Client: The target is a colicin E5-related ribonuclease from Streptococcus ruminantium, possibly just one domain of it: VPLIPIVQAGAAAFAGYQYSKYSSSVPTGNGAKWGSSKSPISSKLVFGSETKSAAKLERQMKQRGWSEELIKTIVDSPYTTREGKNLSTGNSATTYHDIYGRYVIVDDVTKEIVQISNRYDANWKPDRHIQNPYSP

The starting design is a 71-residue minibinder: SLEEQRELLKNLIIGFTEYLGEFIKLLKEVDPDDLEPIEIENSLRTIKLIKKYIKASKIQLKEVEKEIKKQ

A model of the two together, with the target as the first chain:
């Protein structure tokens, strides 16, 4: 029985849910020195700031299916990126996308996590505090 | 295979039902001062979407189980 399109979309989102449920699990434990990405960008990320508290970000990550590892992974190995502006700071910001339309937005100067999409809802709209957000 | 489709659909229903419950619980617990206006609109759309995934998966599961009985 062929899967109808909405079930196919749900299955893709569910694969992300299973991964998020395991949190910081890695697919393989082969590299002893490899606990996170080698990318300089992910090592500088700020999880929590005065504009978005650590508690608020943690709640949003839980609701939206993100872990620190998933955020670091998409930032280090994005399918594509889009440049914008963080209107709260005036700094440039980068949106890091995966192939499924999920994204994380990072302030290029402060390295704070400004916004995260909902990994289970590809139509999640960015907050308007980001100029030129990804428009799917 | 039909059995693989059945297992997938069962897992989707269980997983998304659990997620929907947790999502709603967290939304009810959030401090109103921490809610961004767009977050409410987005959250309602997400709830509606997850309910659609669950409903469609249940419908397809019934079809798969019917086909298994024909074997």
């Amino acid at each position: 029985v062929p899967l109808i399109p909405i079930v196919q979309a749900g299955a893709a989102a569910f694969a992300g849910y299973q991964y998020s449920k395991y949190s910081s699990s890695v697919p393989t434990g082969n590299g002893a020195k490899w606990g996170s990405s080698k990318s300089p960008i992910s090592s500088k990320l700020v999880f929590g700031s005065e504009t978005k508290s650590a508690a608020k970000l943690e709640r949003q990550m839980k609701q939206r299916g993100w872990s620190e590892e998933l955020i670091k992974t998409i930032v280090d190995s994005p399918y594509t990126t889009r440049e914008g502006k963080n209107l709260s700071t005036g700094n440039s910001a980068t949106t890091y996308h995966d192939i499924y339309g999920r994204y994380v937005i990072v302030d290029d100067v402060t390295k704070e996590i400004v916004q995260i999409s909902n990994r289970y809802d590809a139509n999640w709209k960015p907050d308007r505090h980001i100029q030129n957000p990804y428009s799917p | 295979s039909l059995e693989e489709q059945r297992e997938l659909l069962k897992n989707l229903i269980i997983g998304f039902t659990e997620y929907l419950g947790e999502f709603i619980k967290l939304l009810k617990e959030v401090d109103p001062d921490d809610l961004e206006p767009i977050e409410i609109e987005n959250s309602l759309r997400t709830i509606k979407l997850i309910k659609k995934y669950i409903k469609a998966s249940k419908i397809q599961l019934k079809e798969v189980e019917k086909e298994i009985k024909k074997q």

How does it sit?

Consultant: Structures and outcomes here are all computed, not measured. Two binder helices lie against the target. The binder's Leu12, Phe16 and Tyr53 cover a target helix around Gly10 and Phe14, while its Tyr19 reaches the target's Tyr17, Gln63 and Asn118. Binder Glu36 and Glu39 pair with target Lys56, Arg59 and Arg64, and binder Gln60 holds the target's N-terminal backbone.

Client: Is the L12V/F16M variant worse at binding than the starting design?

Consultant: No, they're predicted to be comparable. Binder Val12 keeps leucine's contacts with target Ala11 and Phe14, while binder Met16 trades target Gly10 for Tyr17. This patch seems to tolerate other hydrophobic shapes. The start remains the incumbent.

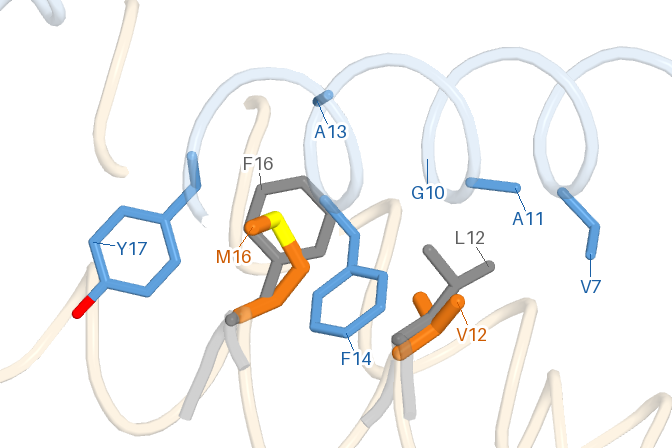
L12V/F16M near target Gly10, Ala11, Phe14 and Tyr17, with old side chains gray, new ones orange and target residues blue. Dashes in these pictures mark polar contacts in a single prediction; some don't hold up in repeat predictions, and the text doesn't count them.

Client: Give me a call on A56G/Q60N: keep, cut, or indifferent?

Consultant: Keep; predicted binding improves, making this the incumbent. Binder position 56 only grazes the target either way. The shorter Asn60 retains glutamine's hydrogen bonds to the backbone of target Pro2 and Ile4 and adds contact with Val7. That may mean a snugger fit, but neither substitution is tested alone.

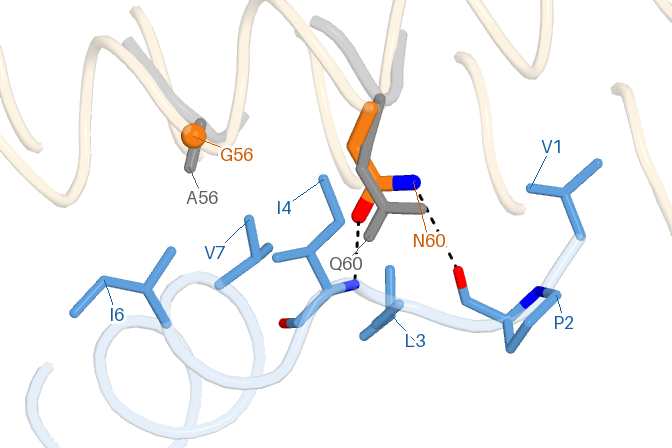
A56G/Q60N beside target Pro2, Leu3, Ile4 and Val7.

Client: Say whether F23V/R45W raises binding.

Consultant: It doesn't; it lowers predicted binding sharply, leaving no reliable placement. In the incumbent, binder Phe23 rests on target Gln63, and binder Arg45 lies against target Lys125. Valine may be too small or tryptophan too bulky. The incumbent stays.

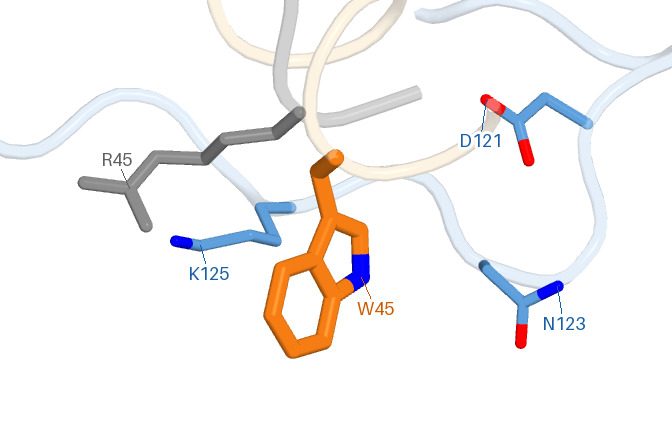
R45W near target Asp121, Asn123 and Lys125.

Client: Does L9Y/N42D lose or gain affinity in the next step?

Consultant: It loses much of its predicted affinity, and the arrangement becomes uncertain. Binder Leu9 ordinarily touches target Leu3, while binder Asn42 lies against target Trp124 and hydrogen-bonds to the Lys125 backbone. Aspartate lacks asparagine's donor group, which could matter, as could tyrosine's bulk.

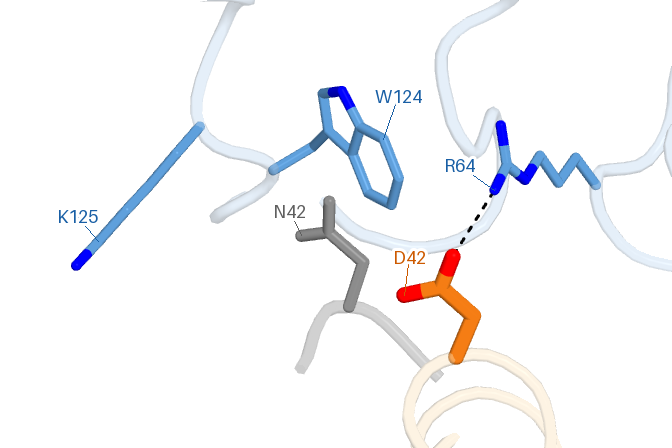
N42D near target Arg64, Trp124 and Lys125.

Client: What happens to binding when the binder carries N42K/E67D?

Consultant: It is predicted to deteriorate badly, with no trustworthy complex. The binder again gives up Asn42, and also shortens Glu67, which touches target Val1. Setbacks with both charges at 42 suggest a compact, neutral amide suits the site, though each comes with a second substitution.

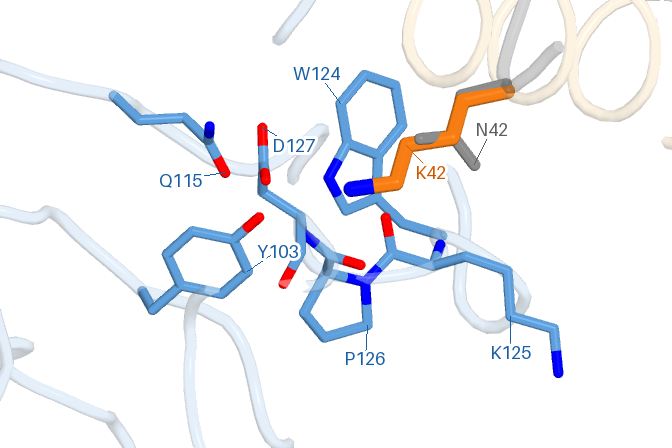
N42K overlaid on the incumbent's pose, near target Trp124, Lys125 and Asp127.

Client: Does V30E cost us anything?

Consultant: Yes, predicted binding falls. Binder Val30 rests against target Arg59. Glutamate forms a salt bridge there instead, but binder Glu39 loses its own bridge to that arginine. The new acid apparently competes for a partner already taken, so we keep valine.

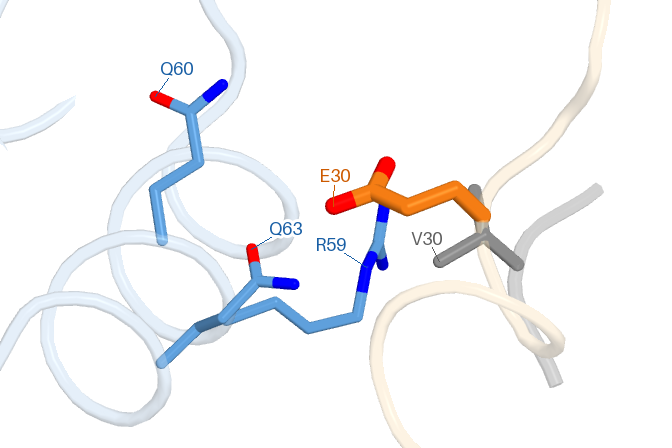
V30E beside target Arg59, Gln60 and Gln63.

Client: Is E39Q/R45K worse at binding than the incumbent?

Consultant: Yes, far worse in the prediction, with no dependable pose. Binder Glu39 bridges target Arg59 and Arg64, which neutral glutamine cannot do, and lysine at binder position 45 keeps a positive charge near target Lys125. I suspect the missing acid, but the effects aren't separated.

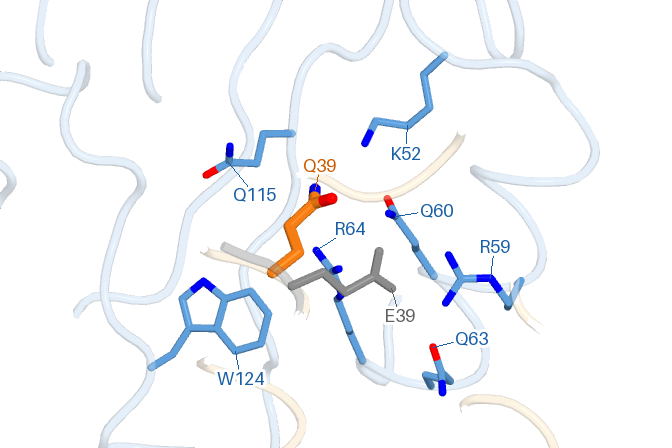
E39Q overlaid on the incumbent's pose, near target Arg59, Gln60 and Arg64.

Client: Your call on R45S?

Consultant: Keep; modelled binding improves, so it becomes the incumbent. Binder Arg45 presses against the like-charged target Lys125, whereas serine hardly reaches it, plausibly easing repulsion and crowding. The pose also shifts: binder Tyr19 exchanges its hydrogen bonds with target Gln63 and Asn118 for one to the Ala122 backbone, and binder Phe23 meets target Asp121.

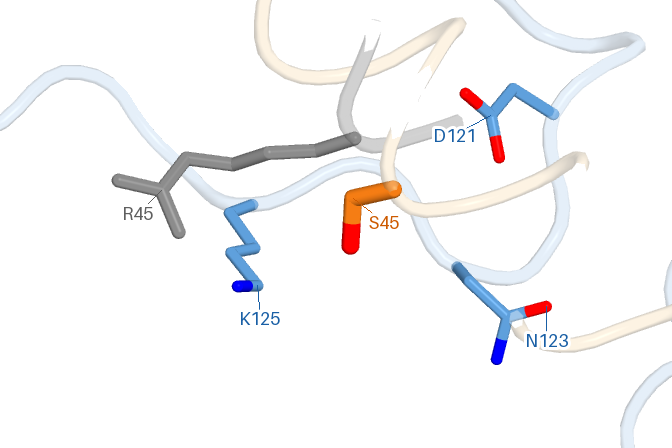
R45S near target Asp121, Asn123 and Lys125.

Client: Say whether E36D/Y53L raises binding.

Consultant: It doesn't; predicted binding drops. Binder Glu36 bridges target Lys52, Lys56 and Arg64, but the shorter aspartate loses all three and sits near the like-charged target Asp127. Binder Leu53 keeps target Ile6 and Gly10 while losing tyrosine's contacts with Ala9, Ala13 and Asn123. The pose moves, and lost reach at either position could be responsible.

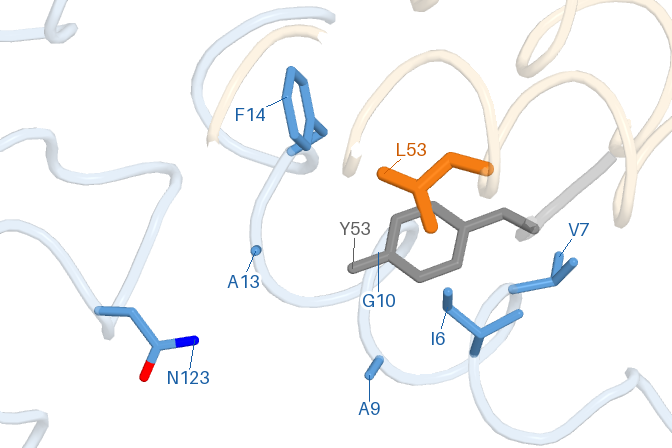
Y53L near target Ile6, Ala9, Gly10, Ala13 and Asn123.

Client: Does F23I/D33E lose or gain affinity?

Consultant: It loses heavily in the prediction. Binder Ile23 still touches target Asp121, and binder position 33 has no consistent partner before or after. Elsewhere, binder Tyr19 loses target Phe14 as a few contacts rearrange, but these changes don't readily explain so large a drop.

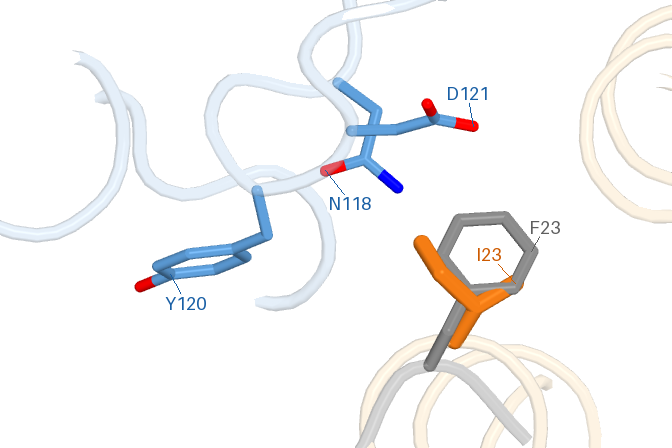
F23I near target Asn118, Tyr120 and Asp121.

Client: What happens with L9D/F23V?

Consultant: Expected binding deteriorates severely, and the binder can't be placed with confidence. Binder Asp9 puts a charge where leucine meets the hydrophobic target Leu3, and binder Val23 removes the ring lying on target Asp121. Every replacement of Phe23 so far fares badly, though never on its own.

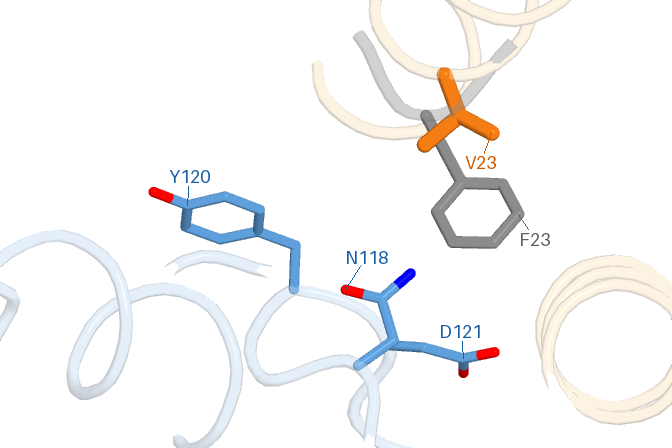
F23V overlaid on the incumbent's pose, near target Asn118, Tyr120 and Asp121.

Client: Does Y19L/E36W cost us any binding?

Consultant: Yes, the predicted loss is large, with no convincing pose. Binder Tyr19 lies against target Phe14 and Tyr17 and hydrogen-bonds to the Tyr120 and Ala122 backbones; leucine has neither ring nor hydroxyl. Tryptophan at binder position 36 cannot replace glutamate's salt bridges. Either loss might suffice.

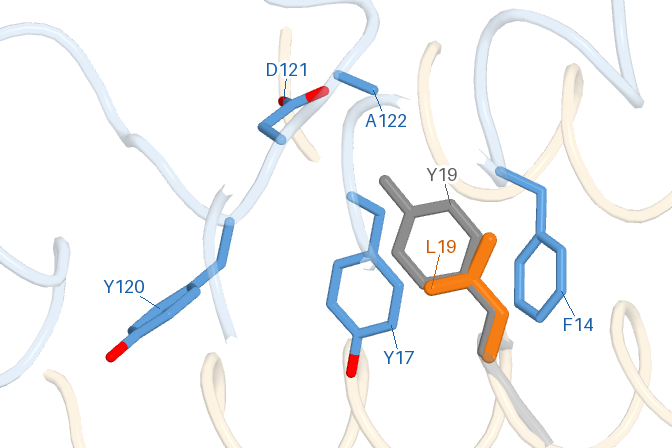
Y19L overlaid on the incumbent's pose, near target Phe14, Tyr17, Tyr120 and Ala122.

Client: Is P37D/G56A worse at binding than the incumbent?

Consultant: No, it's predicted to be better, and it takes over. Binder position 37 makes no lasting target contact, and the restored Ala56 only brushes target Ile4, Ile6 and Val7. The pose shifts: binder Tyr19 regains its hydrogen bonds to target Gln63 and Asn118, and binder Glu18 bridges target Lys21. Alanine favors helices more than glycine, so the benefit may be indirect, but neither substitution is isolated.

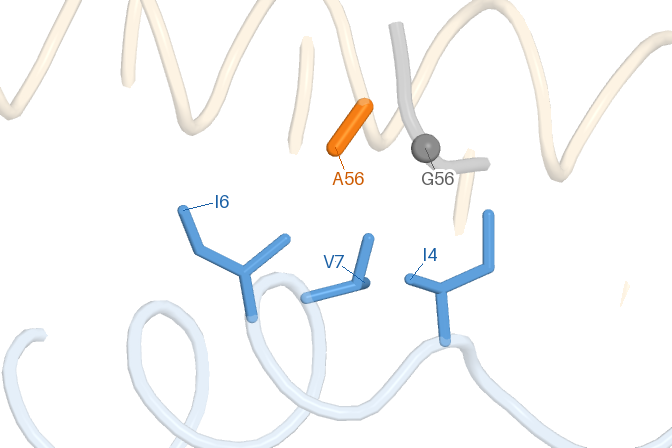
G56A beside target Ile4, Ile6 and Val7.

Client: Keep, cut, or indifferent on I38Y/N60E?

Consultant: Cut; computed binding worsens greatly. Binder Tyr38 retains isoleucine's contacts with target Gln115 and Trp124 but loses Asp127. Binder Glu60 keeps only target Leu3, giving up asparagine's hydrogen bond to the Ile4 backbone. Binder Glu36 also loses its bridge to target Lys52, so both ends of the interface appear disturbed.

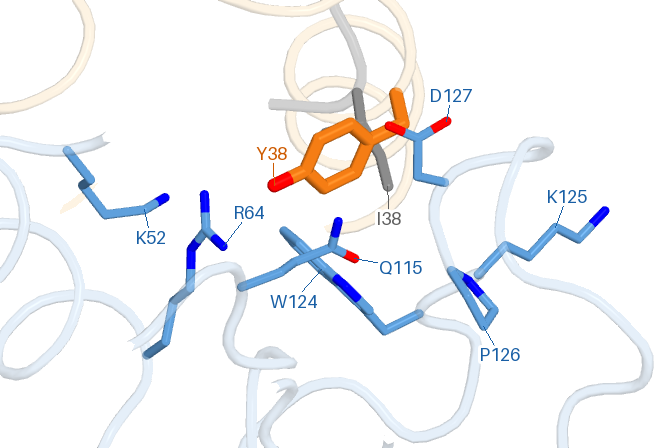
I38Y near target Gln115, Trp124 and Asp127.

Client: Say whether Y19D raises binding.

Consultant: It doesn't; predicted binding collapses, and no credible pose remains. Binder Tyr19 touches target Phe14, Tyr17 and Tyr120 while hydrogen-bonding to Asn118 and the Gln63 backbone. A short, charged aspartate presumably can neither fill that aromatic site nor span those partners. This time the loss belongs to one substitution.

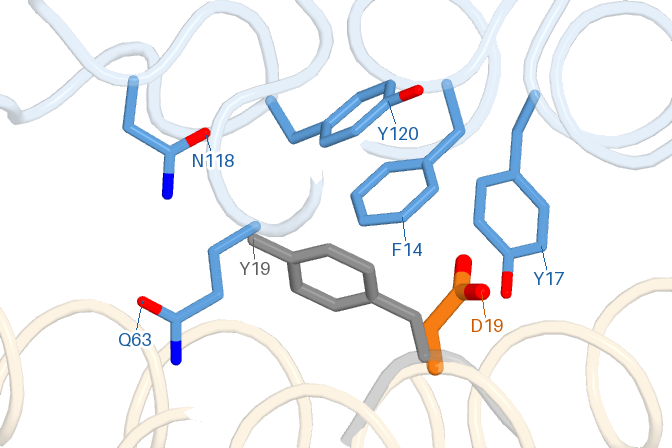
Y19D overlaid on the incumbent's pose, near target Phe14, Tyr17, Gln63, Asn118 and Tyr120.

Client: Does G15S lose or gain affinity?

Consultant: Neither, by the prediction. Binder Gly15 scarcely meets the target, whereas serine touches target Tyr17 and hydrogen-bonds to Gln18. Elsewhere, binder Leu26 and Asn42 lose their packing against target Arg59 and Lys125 respectively, perhaps offsetting the gains. The incumbent stays.

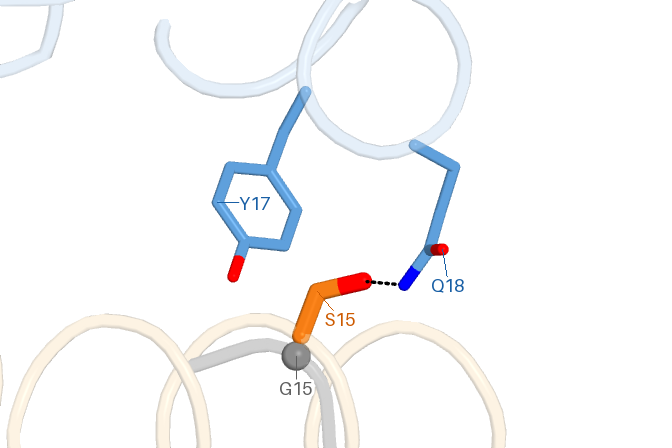
G15S beside target Tyr17 and Gln18.

Client: Which design comes out best overall?

Consultant: The one from step 13, carrying P37D/R45S/Q60N, with position 56 back to alanine. It is predicted to bind far better than the start, with a confidently modelled interface: SLEEQRELLKNLIIGFTEYLGEFIKLLKEVDPDDLEDIEIENSLSTIKLIKKYIKASKINLKEVEKEIKKQ

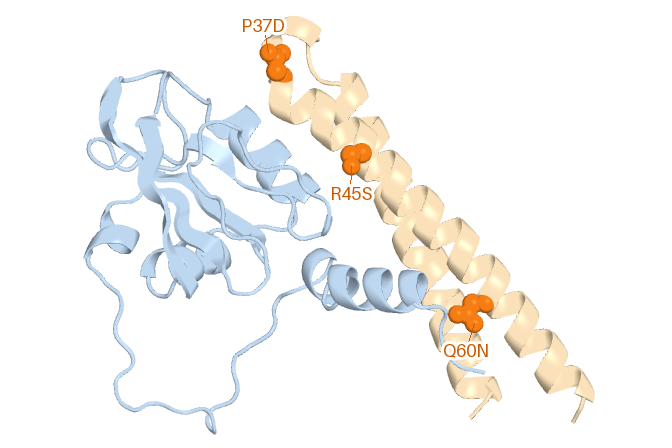
The whole final complex, with the target pale blue, the binder pale orange and side chains that differ from the start as orange spheres.

Client: What does this target want from a binder?

Consultant: The predictions favor tyrosine at binder position 19, combining aromatic packing with hydrogen bonds, and a small, neutral residue at 45, beside target Lys125. They favor valine at 30 over an acid that competes for target Arg59.

The evidence from paired substitutions is less certain. It points to glutamates at binder positions 36 and 39 for the target's basic patch, and asparagines at 42 and 60 for its exposed backbone. It also supports keeping the binder's Leu9, Phe23, Ile38 and Tyr53 for packing, while positions 12 and 16 tolerate other hydrophobic residues. The predictions discourage shortening or neutralizing those glutamates, putting charges in place of those asparagines, and stripping the rings from the binder's Tyr19, Phe23 or Tyr53.